# Changing an antibody Fv against a helix-turn-helix protein

The target was a DNA-binding helix-turn-helix protein: MNRFRVRSGALEKIMQERFLSVLELSKISGLSRPSLYSIINEKVSYVRVANCKKLADALEVSVEDIFFIENDDR

The starting Fv, numbered sequentially along each chain, was: VH: EVQLVESGGGLVQPGRSLRLSCAASGFSFSNFVMHWARQVPGKGLEWVSGINPDGSVKEYADSVKGRFAMSRDNAKNSLYLEMNSLRTEDTALYYCAKEADADYDDEEYYKDVWGQGTTVTVSS VL: DIQMTQSPSSLSASVGDRVTITCRASQSVVILLSWYQQKPGKAPKLLINSATTLQSGVPPWFSGSGSGTDFTLTISSLQPEDFATYYCQQRFKPPYTFGQGTKVEIK

Structure prediction before any mutation:
Amino acid sequence: MNRFRVRSGALEKIMQERFLSVLELSKISGLSRPSLYSIINEKVSYVRVANCKKLADALEVSVEDIFFIENDDR
Amino acid sequence: EVQLVESGGGLVQPGRSLRLSCAASGFSFSNFVMHWARQVPGKGLEWVSGINPDGSVKEYADSVKGRFAMSRDNAKNSLYLEMNSLRTEDTALYYCAKEADADYDDEEYYKDVWGQGTTVTVSS
Amino acid sequence: DIQMTQSPSSLSASVGDRVTITCRASQSVVILLSWYQQKPGKAPKLLINSATTLQSGVPPWFSGSGSGTDFTLTISSLQPEDFATYYCQQRFKPPYTFGQGTKVEIK
Repeated sequence: MNRFRVRSGALEKIMQERFLSVLELSKISGLSRPSLYSIINEKVSYVRVANCKKLADALEVSVEDIFFIENDDR
Repeated sequence: EVQLVESGGGLVQPGRSLRLSCAASGFSFSNFVMHWARQVPGKGLEWVSGINPDGSVKEYADSVKGRFAMSRDNAKNSLYLEMNSLRTEDTALYYCAKEADADYDDEEYYKDVWGQGTTVTVSS
Repeated sequence: DIQMTQSPSSLSASVGDRVTITCRASQSVVILLSWYQQKPGKAPKLLINSATTLQSGVPPWFSGSGSGTDFTLTISSLQPEDFATYYCQQRFKPPYTFGQGTKVEIK
């Protein structure tokens, strides 16, 4: 079961570099502000693939810039 | 009342330096992204630089990168622009601007505010 | 850098006219596009944020539309106080480039 986790600080760094507020990110990504705060503050362990793609597409970065796959293939 | 007052403009020769200041009042200055913009008389607006609330992130237009340095002093509610190696094309009216923060409902945060500008003339 | 192209550069109109100004970005800015009004000798004033959001105190005959690369500012019924120069600005990523401006003049 492959699950996406946020890279600590990655989303915050992009937001700081572009002077983006959480409200602006919500508007361009389609994610709610509570969802974004949960991701930013790491209140959730995993983020759904669709939401990872929404964030990456909105910011015009790759999913891997913000998230990594917690791969259980060992 | 939210106010931004720019100062430090003047007439200087090419290659010289100037330091612009922007005094902020009527809002919690340390909470806001701040910008410099400029306008040649009779011409359009140009974004110059931006700085985040704690001053750790600074961004510049390509035309000024390496020559201009933006900073802020949150204890003094002041924004600064150090302009080095000035060129004639840097001649403009320089504005200080507060970015609106739409994450808050308070009109103070919502409102976009610009100063009246300070004129920099670079001429031999 | 994202280039912003406004059209037209100037126009003449009468009070009561419907005026449209367009702004095209060289790449998508999603909806992070602002419109400003500037009157002679004054600082710019934010009219519209995030493509469509009318700022407090801005008259209801102003509206904004568009997303991606193509944006429009509409003045549905031009008033005497609306003769000014209008600028778009992308706020998607630095440098936060402005369009070249559109001067709206009395006919």

All structures and binding outcomes described here were computed, and none was measured.

## Heavy N52H and V57N

In CDR-H2, heavy N52 lay against target F19, and heavy V57 against target Q16 and E17. With these changes, the antibody was predicted to bind far worse than its parent, the starting sequence. No reliable pose emerged, leaving the cause unclear.

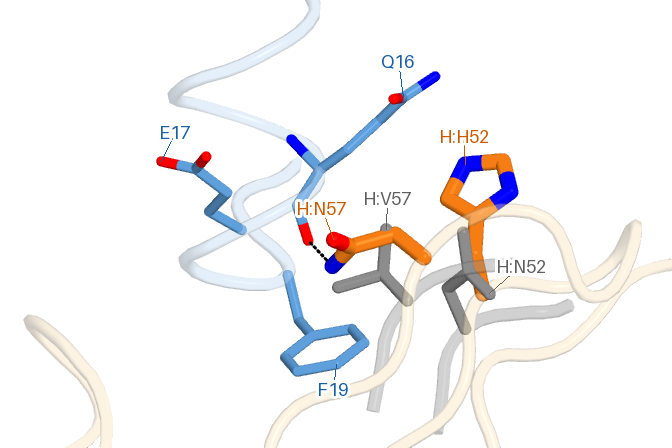
Heavy V57N and N52H near target Q16, E17 and F19, with old side chains gray, new ones orange and target residues blue. Throughout, dashed lines are the polar contacts of just the one model drawn; some don't hold up in repeat predictions, and the text doesn't count them.

## Heavy D101Y and A102S, light S50T and K93F

Heavy D101 grazed target S21, heavy A102 contacted target L23, light S50 brushed target K27, and light K93 lay against target R18. This variant was a stronger predicted binder and became the parent sequence.

Heavy Y101 took over target L23 as heavy S102 let go, although heavy D103 lost its hydrogen bond to that leucine's backbone. Light T50 and T53 both hydrogen-bonded to target K27, and light F93 rested on target R18. Replacing a positive charge beside arginine with a ring plausibly helped, but no change was isolated.

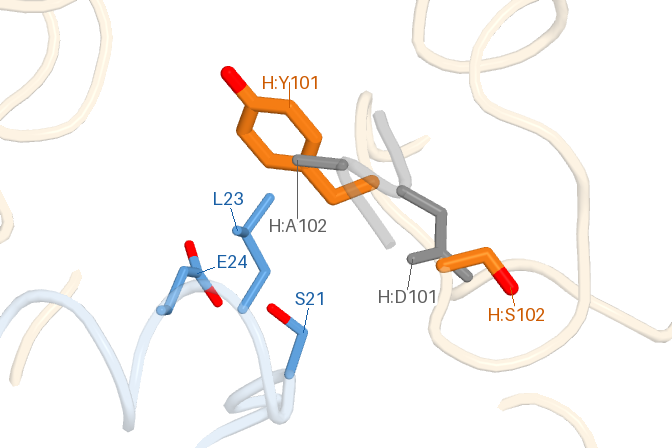
Heavy D101Y and A102S near target S21, L23 and E24.

## Heavy F32Y, light V30A, I31L and F92Y

Heavy F32 had no persistent contact. Light V30 touched target I28, light I31 target K27 and I28, and light F92 target E60. The set outperformed the parent sequence in prediction and was carried forward.

Light Y92 added hydrogen bonds to the backbone of target A58 and L59, while light A30 kept target I28 and light L31 kept only target K27. The added hydroxyl at light 92 may have anchored CDR-L3, though the other changes could share the credit.

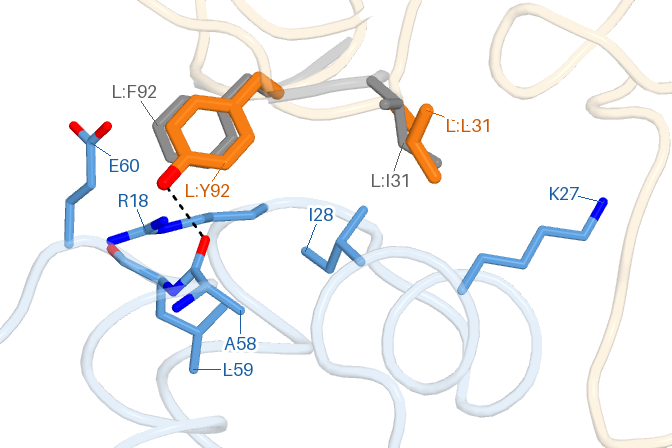
Light F92Y and I31L near target K27, I28, A58, L59 and E60.

## Heavy G50L, light L32T

Heavy G50 skimmed target F19, and light L32 covered target E24 and I28. Modelled binding ended up far worse, with no dependable pose. Leucine may have crowded target F19, or threonine may have been too short and polar to cover target I28.

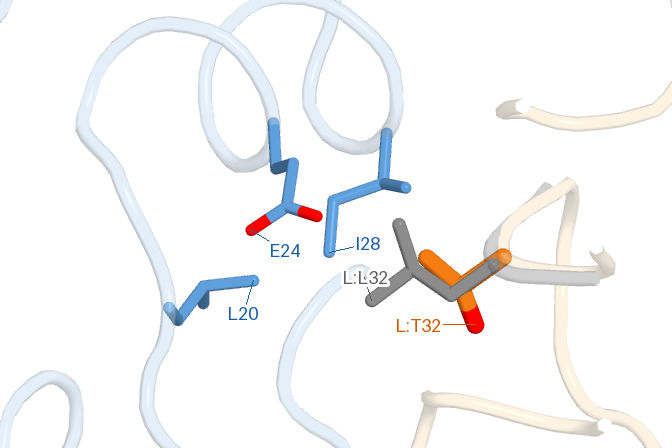
Light L32T, overlaid on the parent pose, near target L20, E24 and I28.

## Heavy V57L, light L32T, N49R and T50V

Heavy V57 contacted target Q16 and F19, and light L32 target E24 and I28. Light N49, in the framework, had no regular partner, while light T50 hydrogen-bonded to target K27. The variant was a much weaker predicted binder and could not be placed confidently. Light L32T was again suspect, as was removing the hydroxyl of light T50.

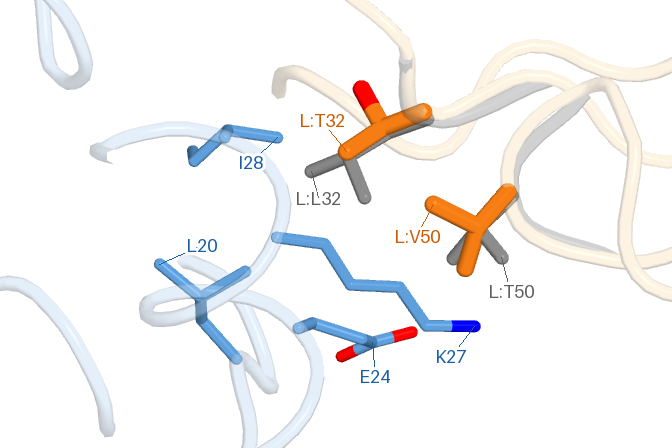
Light L32T and T50V, overlaid on the parent pose, near target E24, K27 and I28.

## Heavy V33K, G50V and D103I, light L31Y

Heavy V33 and, marginally, G50 touched target F19. Heavy D103 engaged target S21 and V22, and light L31 target K27. This combination fell far below the parent sequence in predicted binding.

Heavy K33 formed a salt bridge with target E24, but the pose shifted, and hydrogen bonds from light T50 to target K27 and light Y92 to target A58 disappeared. Extra bulk around target F19 may have displaced the antibody.

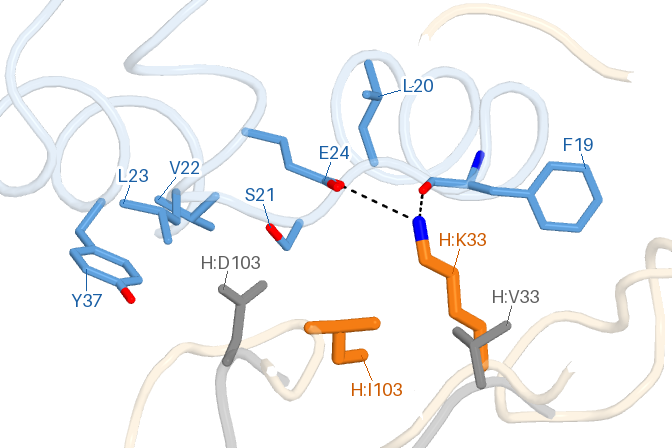
Heavy D103I and V33K near target F19, S21, V22 and E24.

## Heavy E59R, light L32F, R91N and F93I

Heavy E59 flanked target F19, and light L32 target E24 and I28. Light F93 leaned on target R18, which light R91 only grazed. The antibody was expected to bind far worse.

Light F32 exchanged target E24 for L20, light I93 scarcely reached target R18, and light T50 lost its bond to target K27. Together these suggested a poorly seated light chain.

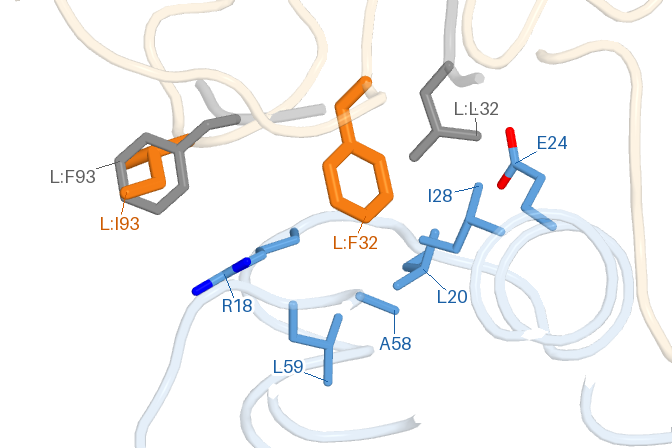
Light L32F and F93I near target R18, L20, E24 and I28.

## Light L32F and R91G

Light L32 sat on target E24 and I28, with light R91 just reaching target R18. The pair gave a far weaker computed binder without a settled pose. The ring may have fitted the leucine's site badly, or glycine may have loosened CDR-L3.

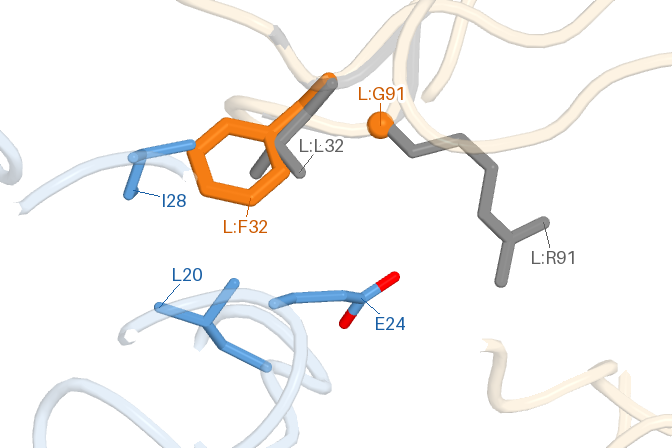
Light L32F and R91G, overlaid on the parent pose, near target L20, E24 and I28.

## Heavy E59Y and Y101L, light L31N and Y96D

Heavy E59 and light Y96 bordered target F19, the tyrosine also bonding to the backbone of target R18. Heavy Y101 touched target L23, and light L31 target K27. The set greatly underperformed the parent sequence in prediction. With no trustworthy pose, disruption around target F19 was only a guess.

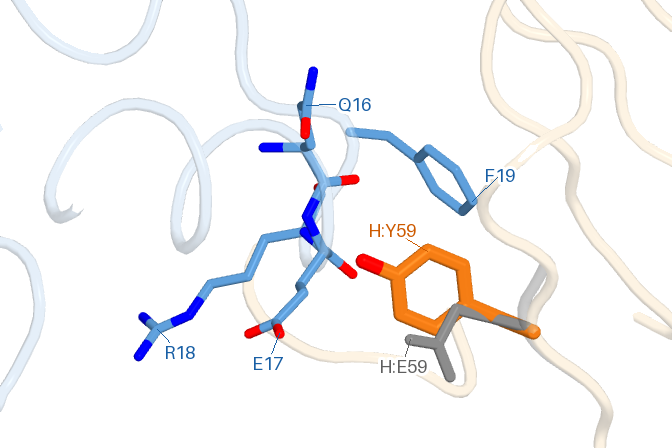
Heavy E59Y, overlaid on the parent pose, near target R18 and F19.

## Heavy Y101K, light L31F, T53S and Y92M

Heavy Y101 covered target L23, light L31 and T53 met target K27, and light Y92 bonded to the backbone of target A58 and L59. Predicted binding came out far worse.

Heavy K101 gained a salt bridge to target E24, but light S53 and M92 made only glancing contacts. Their lost hydrogen bonds, and the lost packing on target L23, may have outweighed the charge pair.

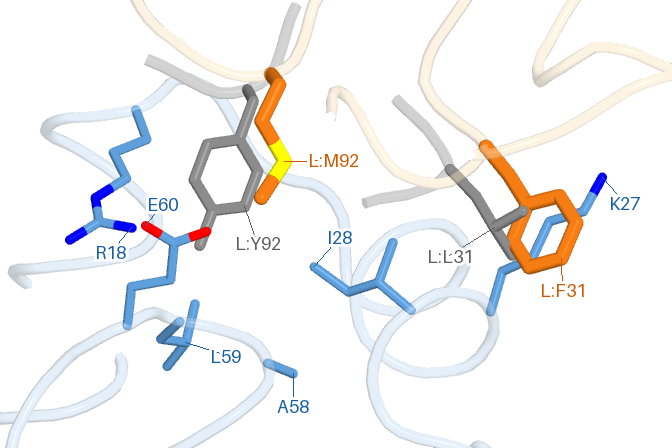
Light Y92M and L31F near target K27, A58, L59 and E60.

## Heavy V33L, light R91Y

Heavy V33 abutted target F19, and light R91 brushed target R18. This variant was a much weaker binder in the model. Heavy L33 still touched target F19 and light Y91 reached target E24, so the contacts did not explain the drop.

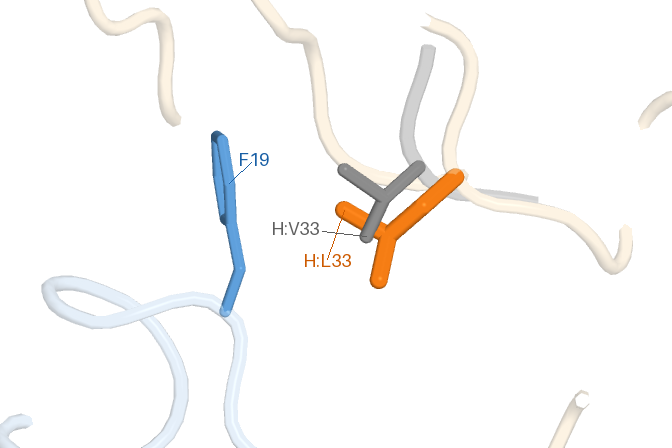
Heavy V33L beside target F19.

## Heavy G50Y and I51F, light S28N and L32M

Heavy G50 and I51 grazed target F19, light S28 grazed target E60, and light L32 covered target E24 and I28. These changes trailed the parent sequence badly in prediction and yielded no credible pose. Crowding at heavy 50 and loss of the branched light L32 were both plausible causes.

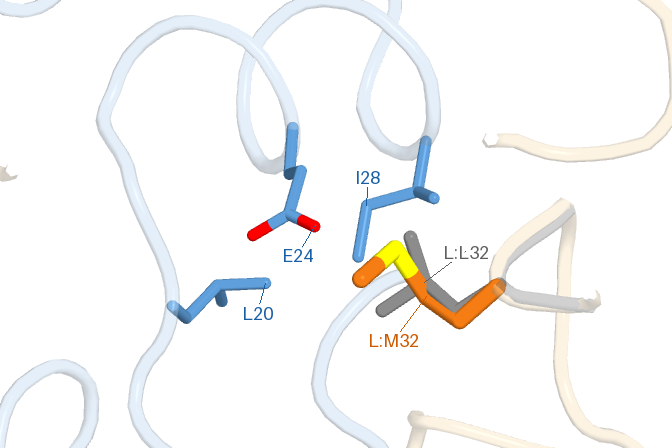
Light L32M, overlaid on the parent pose, near target L20, E24 and I28.

## Heavy V57H and D103L, light L31I and Y92Q

Heavy V57 touched target Q16 and F19, and light L31 target K27. Heavy D103 bonded to the target backbone at V22, and light Y92 at A58 and L59. The antibody was predicted to bind about as well as before, and the parent sequence stayed.

Heavy L103 held target V22 backbone to backbone, and light Q92 kept the bond to target A58. New hydrogen bonds from heavy N52 to target Q16 and heavy Y104 to target E12 perhaps offset light-chain losses, including the bond from light T50 to target K27.

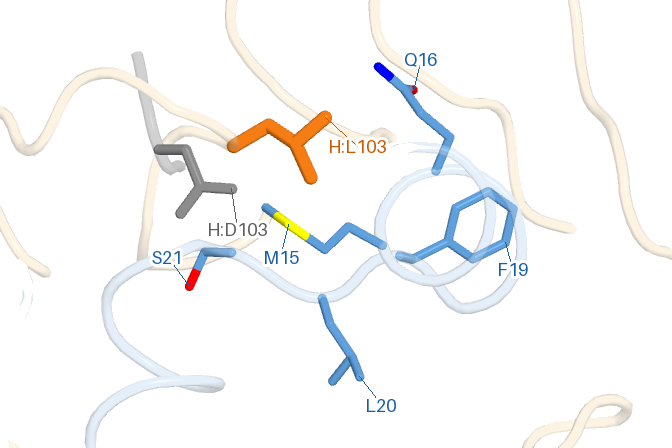
Heavy D103L near target Q16, F19 and S21, with the parent overlaid on the variant's pose.

## Heavy Y104S, light Y96R

Heavy Y104 had no lasting contact, while light Y96 lay against target F19 and bonded to the backbone of target R18. The variant was a stronger predicted binder and replaced the parent sequence.

Light R96 hydrogen-bonded to the backbone of both target R18 and F19. Light Y92 gained packing against target L59, and heavy V57 left target F19. Arginine's multiple donors probably suited the backbone carbonyls, although heavy S104, still unengaged, could have helped indirectly.

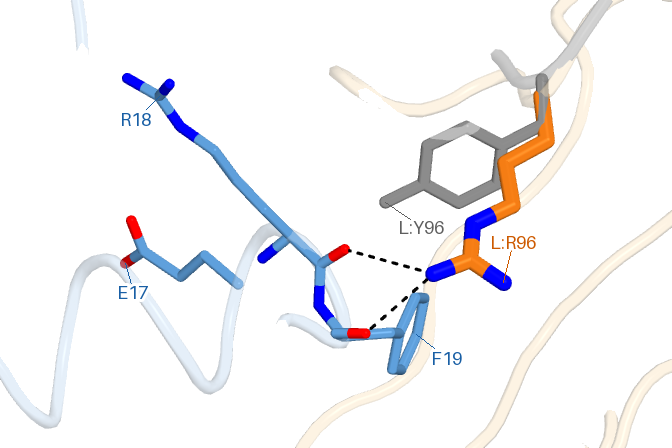
Light Y96R near target E17, R18 and F19.

## Heavy Y110D, light T50S, Y92F and F93Y

Heavy Y110 had no stable contact. Light T50 bonded to target K27, light Y92 bonded to the backbone of target A58 and L59, and light F93 rested on target R18. The set underperformed the parent sequence in modelled binding.

Both new rings kept their packing, but light F92 and S50 lacked those hydrogen bonds. A new salt bridge from light R91 to target E24 apparently did not compensate.

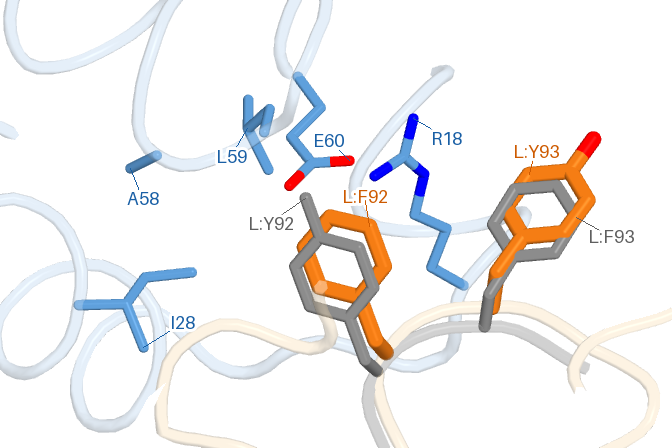
Light Y92F and F93Y near target R18, A58, L59 and E60.

## Heavy V57I, light L31V, T53G and R91N

Heavy V57 touched target Q16, and light T53 bonded to target K27. Light L31 now only skimmed target K27 and I28, as light R91 did target R18 and E24. Computed binding ended up about the same, so the parent sequence was kept.

Heavy I57 added target E17, while the bonds from light 53 to target K27 and light Y92 to target L59 vanished. Either they mattered little or the extra packing compensated.

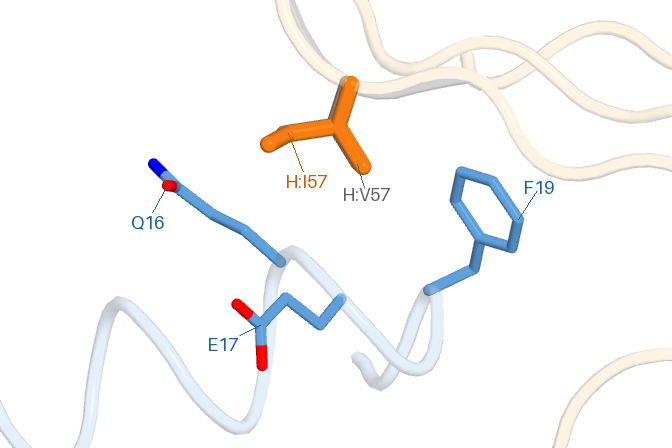
Heavy V57I near target Q16, E17 and F19.

## Heavy N52I and D103R, light L32M and T53Y

Heavy N52 flanked target F19, heavy D103 held target S21 and V22, light L32 covered target E24 and I28, and light T53 bonded to target K27. The variant was a far weaker predicted binder.

Heavy I52 and light M32 broadened their contacts, but heavy R103 lost the bond to the backbone of target V22, and light Y53 merely leaned on target K27. The added packing seemingly could not replace the polar contacts.

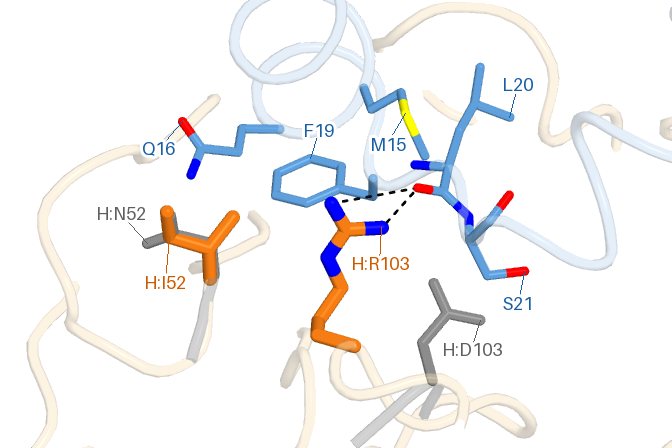
Heavy D103R and N52I near target Q16, F19 and S21, with the parent overlaid on the variant's pose.

## The final design and what the target favors

The best design carried heavy F32Y, D101Y, A102S and Y104S with light V30A, I31L, S50T, F92Y, K93F and Y96R. It was predicted to bind far better than the start, with a confidently modelled interface.

Its sequence was: VH: EVQLVESGGGLVQPGRSLRLSCAASGFSFSNYVMHWARQVPGKGLEWVSGINPDGSVKEYADSVKGRFAMSRDNAKNSLYLEMNSLRTEDTALYYCAKEAYSDSDDEEYYKDVWGQGTTVTVSS VL: DIQMTQSPSSLSASVGDRVTITCRASQSVALLLSWYQQKPGKAPKLLINTATTLQSGVPPWFSGSGSGTDFTLTISSLQPEDFATYYCQQRYFPPRTFGQGTKVEIK

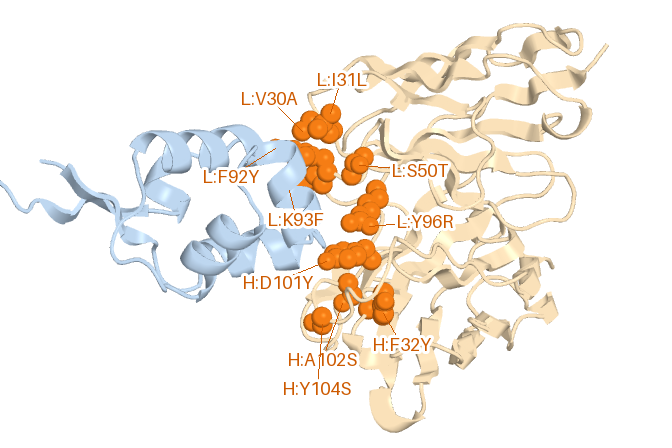
The final complex, with the target pale blue, the antibody pale orange and side chains differing from the start as orange spheres.

The predictions favored hydrogen bonds to the target backbone, from arginine at light 96 to target R18 and F19, and from tyrosine at light 92 to target A58 and L59. Heavy 103 held the backbone of target V22, as aspartate or, in one variant, leucine. They also favored rings at heavy 101 against target L23 and light 93 against target R18, with threonine at light 50 for target K27. Because changes came in groups, each assignment remained an inference.

Around target F19, the predictions favored keeping heavy V33, G50, N52 and E59, and over target E24 and I28, keeping light L32. Every variant altering any of these fared far worse, whereas heavy 57 and light 31, 53 and 91 tolerated some changes. The modelling argued against adding heavy-chain bulk close around target F19, replacing light L32, or trading established hydrogen bonds for a salt bridge to target E24.